Side-chain swaps in a minibinder against a phage XkdN-like protein

Target, a phage XkdN-like protein from Clostridia: MAKIIDITDKLNFEQKPQIKIKDTVLTVNDEAVALLEILPKLNGNVTPETISDMCNILFDESEMQKLKKLKLNFEDFTTLVQSAVELVAGGEEPGETATLATT

Starting binder, 93 residues: SSSSSSAARRRVLRILALMKFRLELFMLKKRRRAASTGDEEARREVEEFIEELARMVERIERLAERLERGEDVDAREVRRLARDFRRIMRRRR

Structure prediction before any mutation:
Amino acid sequence: MAKIIDITDKLNFEQKPQIKIKDTVLTVNDEAVALLEILPKLNGNVTPETISDMCNILFDESEMQKLKKLKLNFEDFTTLVQSAVELVAGGEEPGETATLATT
Amino acid sequence: SSSSSSAARRRVLRILALMKFRLELFMLKKRRRAASTGDEEARREVEEFIEELARMVERIERLAERLERGEDVDAREVRRLARDFRRIMRRRR
Repeated sequence: MAKIIDITDKLNFEQKPQIKIKDTVLTVNDEAVALLEILPKLNGNVTPETISDMCNILFDESEMQKLKKLKLNFEDFTTLVQSAVELVAGGEEPGETATLATT
Repeated sequence: SSSSSSAARRRVLRILALMKFRLELFMLKKRRRAASTGDEEARREVEEFIEELARMVERIERLAERLERGEDVDAREVRRLARDFRRIMRRRR
């Protein structure tokens, strides 16, 4: 018989982050798998293709439908993706970097 | 102590990756805007700014490479980088 370990009480299950644009609210995919796919792309060259790939990782199909209705131009689209990446991957201001480097 | 140092190193590497990402997006937006500008002097000024952004990306990449090799990095160096980053990002049109 396989062992079962219940770790429910050790988990947080925080609400997913959201981005509001006018009357539209987009829920961002912050699952561990999404982060693991995003991080290598941050370390590589950032191109329109990379930005599109990140968008598809960060927003599921229902969120993509909401996003498409907004008809964002390129600059606004990249701003949205940047905001979503920062919600999932970081969120610390650059100034806080100095404090972290004192280990 | 090696566990604590490793976690801090990974956090700094992630922050550096996000700074690089922000800079590269800014460069991409500026390149597209410059391509649509008919004024050669204005285009040259934007291209010079893009080169400044590229230099910042190179600084970030070099620091990240040192951290990945396991080198200790001076907190003052990181703070200077962050300060320069904030200064350059405030120069948005």

The site is mostly helical. It includes the target's nonpolar Leu42, Ile51, Met54, Phe74, Val85 and Ala89, its polar Glu75, Thr78, Thr79, Gln82 and Glu86, and loop residues Gly44 and Val46. The binder lays helix 1 across this surface, while helix 3 lies near the target's C-terminal end. All structures and binding outcomes here are computed, and none has been measured. Each variant makes one swap in the binder and is compared with the parent, the best design so far.

What does R32K, in helix 1, do to computed binding?

Result: It stays about level. Lysine rests against the target's Phe74 as arginine did, suggesting that either long, positive side chain serves. The parent is unchanged.

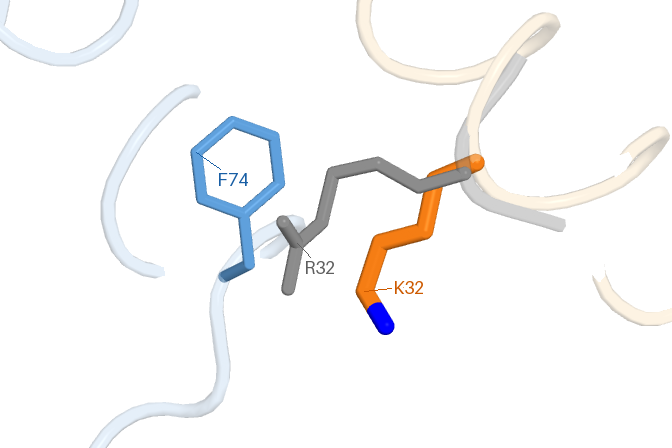
R32K beside the target's Phe74, with the old side chain gray, the new one orange and target residues blue. Throughout, dashed lines are the polar contacts of just the one model drawn; the text follows the consensus of the predictions, so the two can differ.

How does A75P, in helix 3, rank?

Result: About the same, so alanine stays. Ala75 touches the target's Ala101 and Thr102, whereas proline makes no lasting contact. Those contacts seem to contribute little.

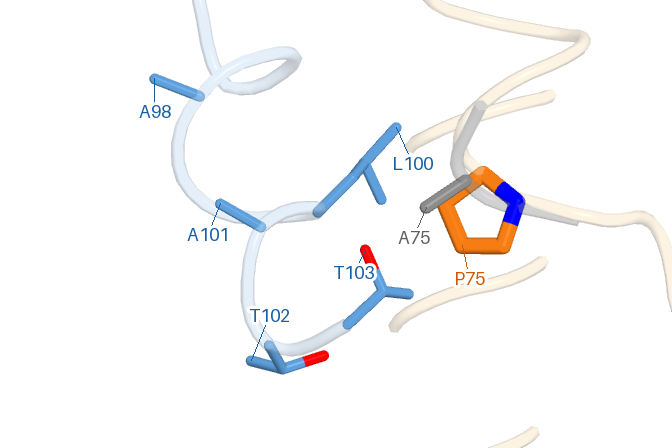
A75P with the target's Ala101 and Thr102.

What follows from L18A, in helix 1?

Result: A large predicted loss, and the swap is dropped. Leu18 sits against the target's Leu42 and Ala89; with alanine, the binder cannot be placed reliably. A methyl group probably leaves this nonpolar patch underfilled.

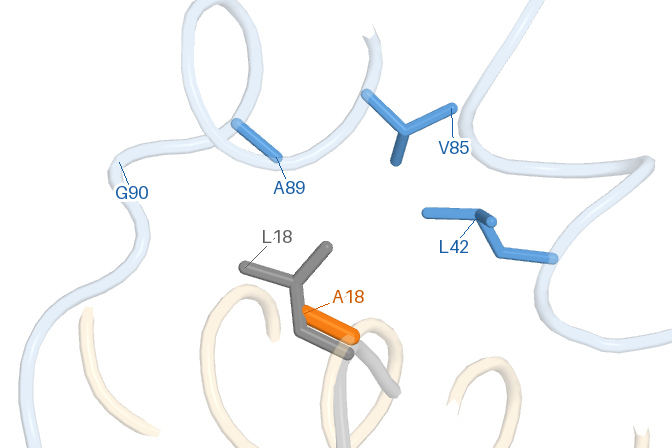
L18A with the target's Leu42, Val85 and Ala89.

How does R14Y fare, earlier in helix 1?

Result: Computed binding goes down. Arg14 only grazes the target's Leu35, Leu39 and Ala89, while tyrosine settles against Leu39 and Ala89. The closer contact does not explain the loss, and arginine stays.

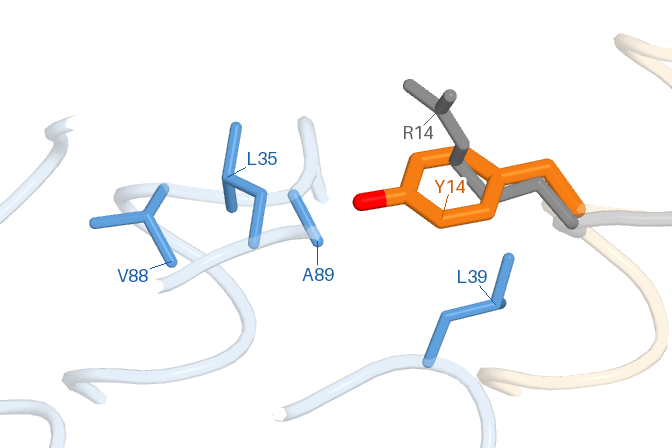
R14Y with the target's Leu35, Leu39 and Ala89.

What happens with L25V, in helix 1?

Result: Predicted affinity rises, and this variant becomes the parent. Leu25 reaches the target's Val46, Ile51 and Gln82; valine keeps only Gln82. Elsewhere, the binder's Arg14 gains a hydrogen bond to the backbone of the target's Ala89, and its Leu28 and Lys29 meet the target's Thr47 and Thr78, although its Lys20 loses hydrogen bonds to the target backbone. The shorter side chain may let the helix seat better.

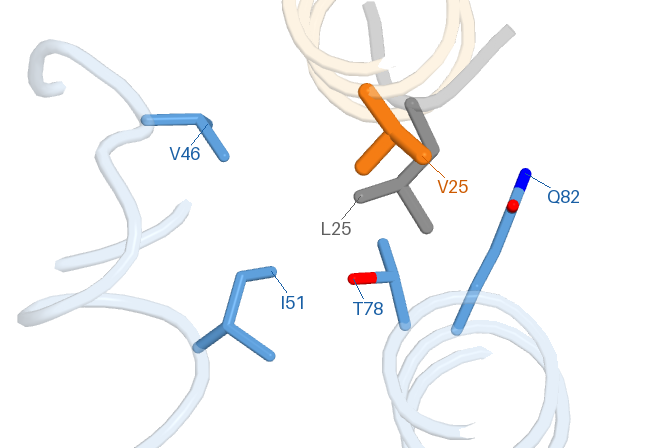
L25V with the target's Val46, Ile51, Thr78 and Gln82.

With Val25 in place, what does R14H do?

Result: The ranking holds steady and the parent stands. Histidine keeps arginine's hydrogen bond to the backbone of the target's Ala89, and leans on that residue instead of Leu39. A compact polar donor seems adequate.

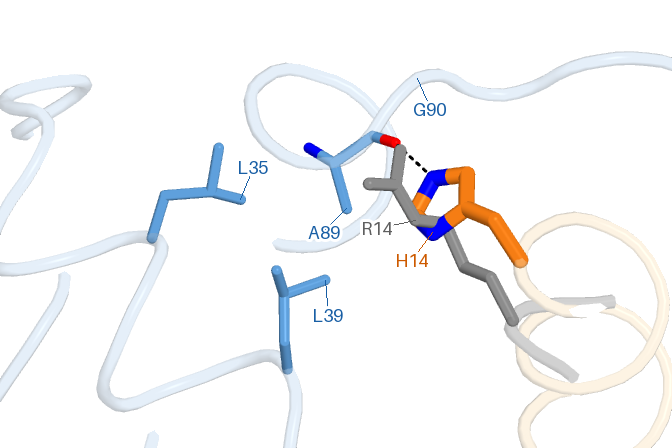
R14H with the target's Leu39 and Ala89.

What is the effect of F21H, midway along helix 1?

Result: Predicted affinity falls sharply, so phenylalanine stays. Phe21 nestles among the target's Leu42, Val46, Ile51, Met54, Gln82 and Val85, while the histidine variant has no dependable modelled position. A smaller, polar ring is probably ill suited to this largely hydrophobic pocket.

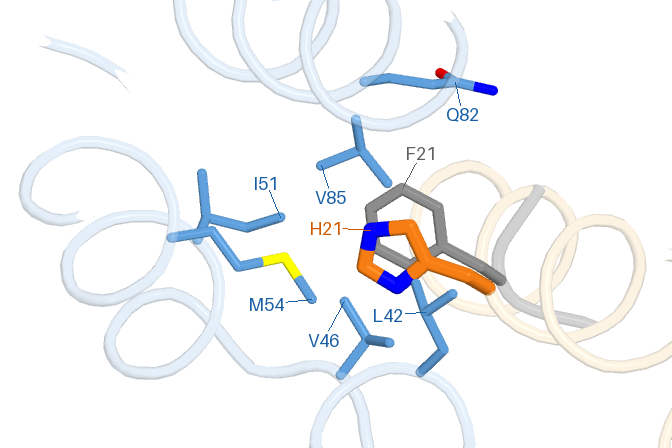
F21H, laid onto the parent's pose, with the target's Leu42, Val46, Ile51, Met54, Gln82 and Val85.

Where does L28F, in helix 1, rank?

Result: Worse than the parent, which is retained. Leucine lies against the target's Thr47, Pro48 and Phe74; phenylalanine keeps Pro48 and Phe74 but loses Thr47. A flat, rigid ring may follow this surface less well.

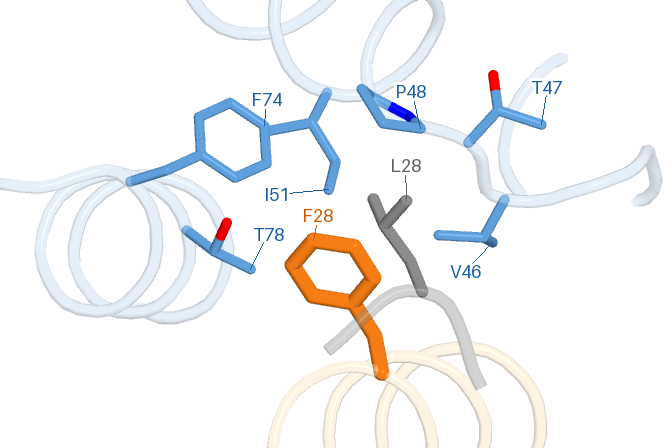
L28F with the target's Thr47, Pro48 and Phe74.

What does R14Y do when the parent carries Val25?

Result: It is again a predicted loss and is discarded. Like arginine, tyrosine touches the target's Leu39 and hydrogen bonds to the Ala89 backbone, and it also presses against Ala89. These contacts leave the loss unexplained.

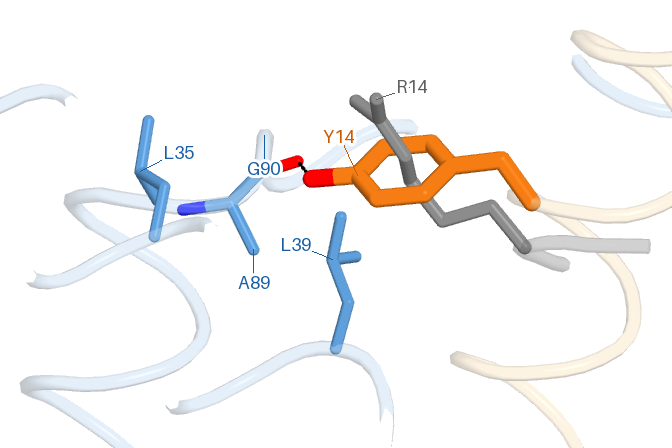
R14Y with the target's Leu35, Leu39, Ala89 and Gly90.

How does computed binding respond to V25A?

Result: It goes down steeply, and valine stays. Alanine still touches the target's Gln82, so the position's contact partner does not change. Perhaps leucine crowds this space, alanine leaves a gap, and valine fits.

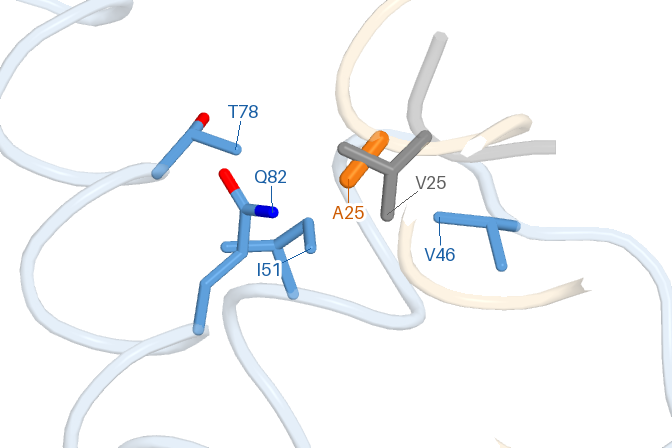
V25A with the target's Val46, Ile51, Thr78 and Gln82.

What comes of R14V?

Result: The variant ranks worse and is set aside. Valine only brushes the target's Ala89, giving up arginine's contact with Leu39 and its hydrogen bond to the Ala89 backbone. Losing that bond may matter, though tyrosine shows that keeping it is not enough.

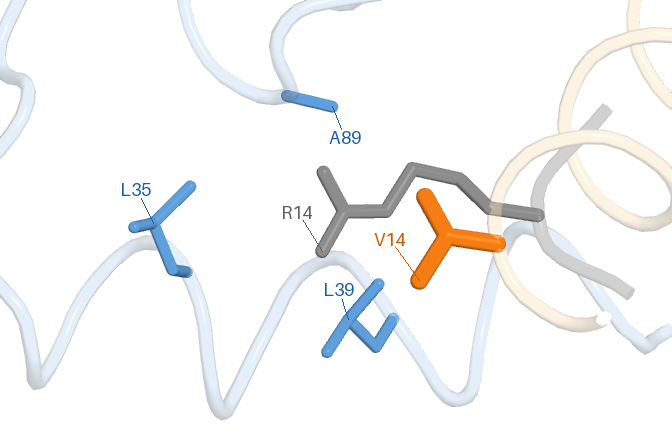
R14V with the target's Leu35, Leu39 and Ala89.

What does F21Y, which adds a hydroxyl to the ring, do?

Result: Predicted affinity falls, leaving the parent in place. Tyrosine retains the target's Leu42, Val46, Met54 and Gln82 but loses Ile51 and Val85, and the binder's Val25 and Lys29 lose contacts too. The pocket probably accommodates the polar tip poorly, shifting the helix.

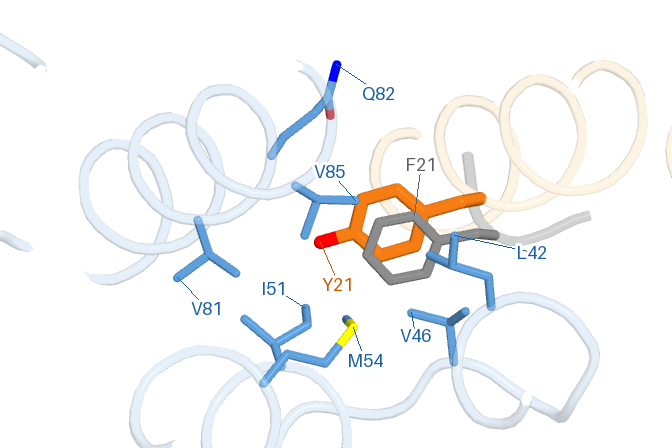
F21Y with the target's Leu42, Val46, Ile51, Met54, Gln82 and Val85.

How does V25P compare with the parent?

Result: It ranks far worse and is not kept. Valine rests on the target's Gln82, but with proline no trustworthy complex emerges. Proline lacks the backbone NH that a helix needs, so it may distort helix 1 in the middle of the interface.

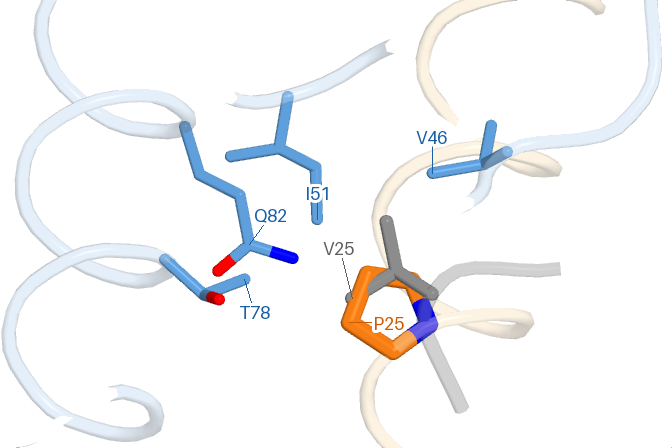
V25P with the target's Val46, Ile51, Thr78 and Gln82.

What about A17V, in helix 1?

Result: Computed binding goes down, so alanine remains. Both side chains touch the target's Leu42, and the extra bulk finds no new partner. Valine may crowd this spot or favor the helix less, but the contacts do not settle it.

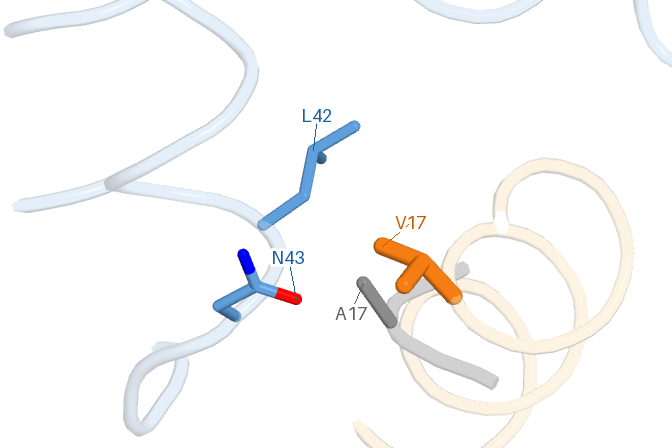
A17V with the target's Leu42 and Asn43.

What does K29Q, in helix 1, change?

Result: It brings a predicted gain, and the new parent carries L25V+K29Q. Lysine touches the target's Glu75 and Thr78 and hydrogen bonds to Thr79. Glutamine still touches Glu75 and bonds to Thr79, and adds hydrogen bonds to Thr78 and the Glu75 backbone. Its amide can both donate and accept, which likely suits this polar patch. The binder's Arg22 also regains contact with the target's Gln82.

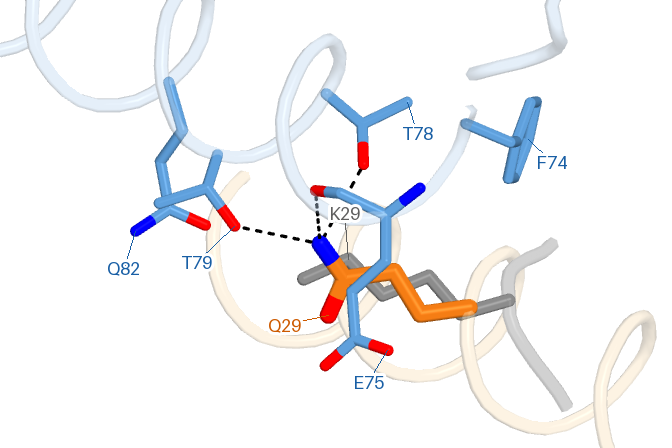
K29Q with the target's Glu75, Thr78 and Thr79.

How does V78F, in helix 3, fare?

Result: Predicted affinity is essentially unchanged, and valine stays. In this parent Val78 has no consistent target contact, while phenylalanine reaches the target's Thr97 and Ala98. Extra contact here appears to be worth little.

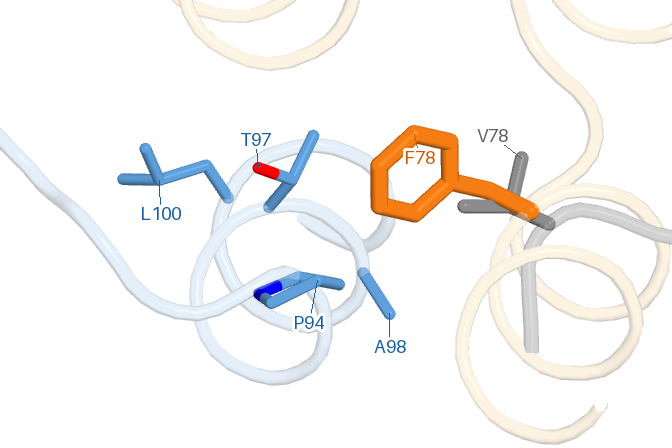
V78F with the target's Thr97 and Ala98.

What is the outcome of F21V?

Result: A predicted loss, so the swap is dropped. Valine keeps the target's Leu42 and Val46 but cannot match phenylalanine's reach to Ile51, Met54, Gln82 and Val85. The pocket seems to need size as well as nonpolar character.

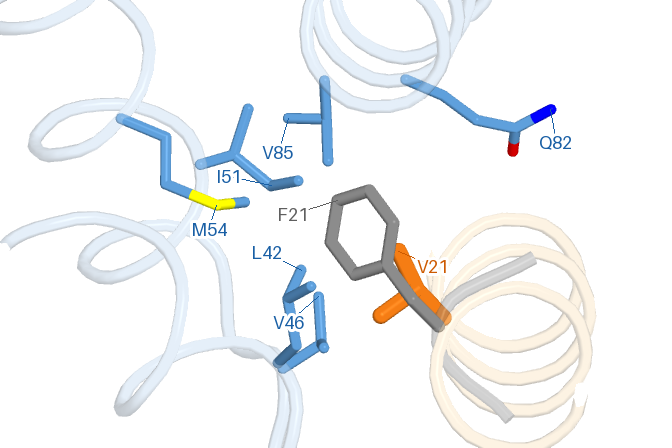
F21V with the target's Leu42, Val46, Ile51, Met54, Gln82 and Val85.

What does R92M, in the binder's C-terminal loop, do?

Result: Computed binding hardly moves, and the parent stands. Arginine just skims the target's Thr79 and methionine makes no persistent contact, so this position looks peripheral.

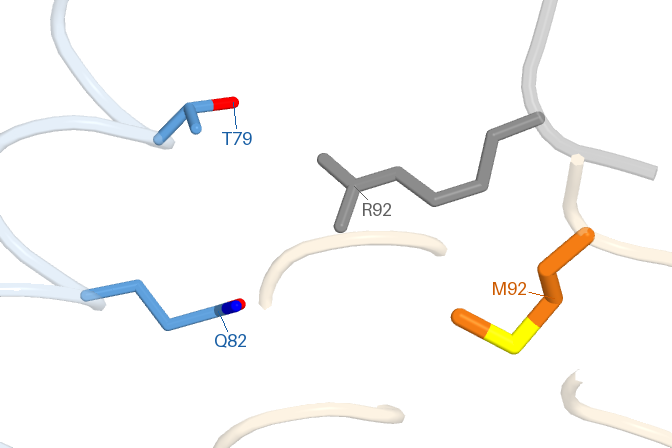
R92M with the target's Thr79 and Gln82.

How does E24D, in helix 1, rank?

Result: Better, and it is carried forward. Glutamate and aspartate both lie against the target's Val46. The shorter acid may fit more easily beside this loop, but the contacts show no clear cause.

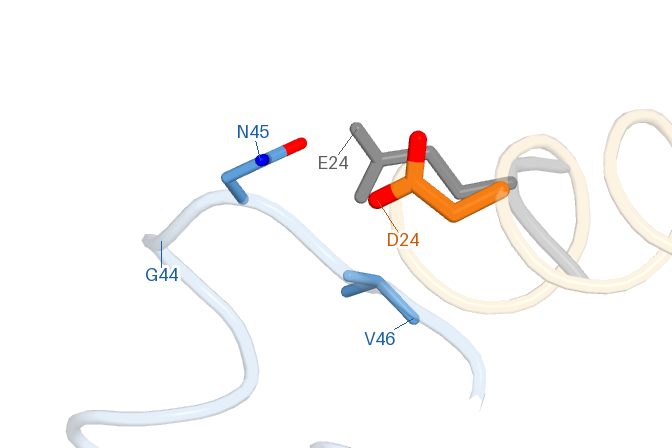
E24D with the target's Gly44, Asn45 and Val46.

The best design overall carries E24D+L25V+K29Q. It ranks far better than the starting binder, and its interface is predicted with confidence.

Final binder: SSSSSSAARRRVLRILALMKFRLDVFMLQKRRRAASTGDEEARREVEEFIEELARMVERIERLAERLERGEDVDAREVRRLARDFRRIMRRRR

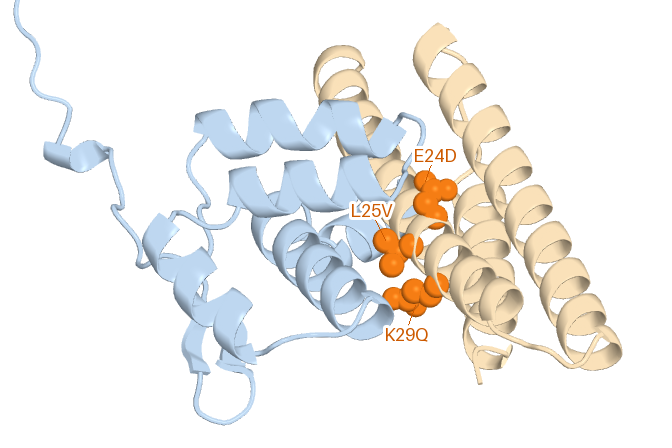
The whole final complex, with the target pale blue, the binder pale orange and the side chains that differ from the start as orange spheres.

For this target, the predictions favor an interface carried by the binder's helix 1. At its center is a large, nonpolar ring, Phe21, in the pocket formed by the target's Leu42, Val46, Ile51, Met54, Gln82 and Val85. Around it, they favor the binder's Leu18 against the target's Ala89, a small Ala17 against Leu42, a medium-sized Val25 by Thr78 and Gln82, and Leu28 against Pro48 and Phe74.

Among polar positions, they favor the binder's Gln29 bonding to the target's Glu75, Thr78 and Thr79, a short Asp24 beside Val46, and arginine or histidine at 14 bonding to the Ala89 backbone. The binder's Arg22 and Arg33 form salt bridges with the target's Glu86 and Glu75, and its Lys20 bonds to the backbone of the target's Leu42 and Gly44, though no swap tests these positions.

The predictions argue against polar or smaller side chains at binder position 21, alanine at 18 or 25, proline at 25, valine at 17, phenylalanine at 28, and tyrosine or valine at 14. The swaps tried at 32, 75, 78 and 92 make little computed difference.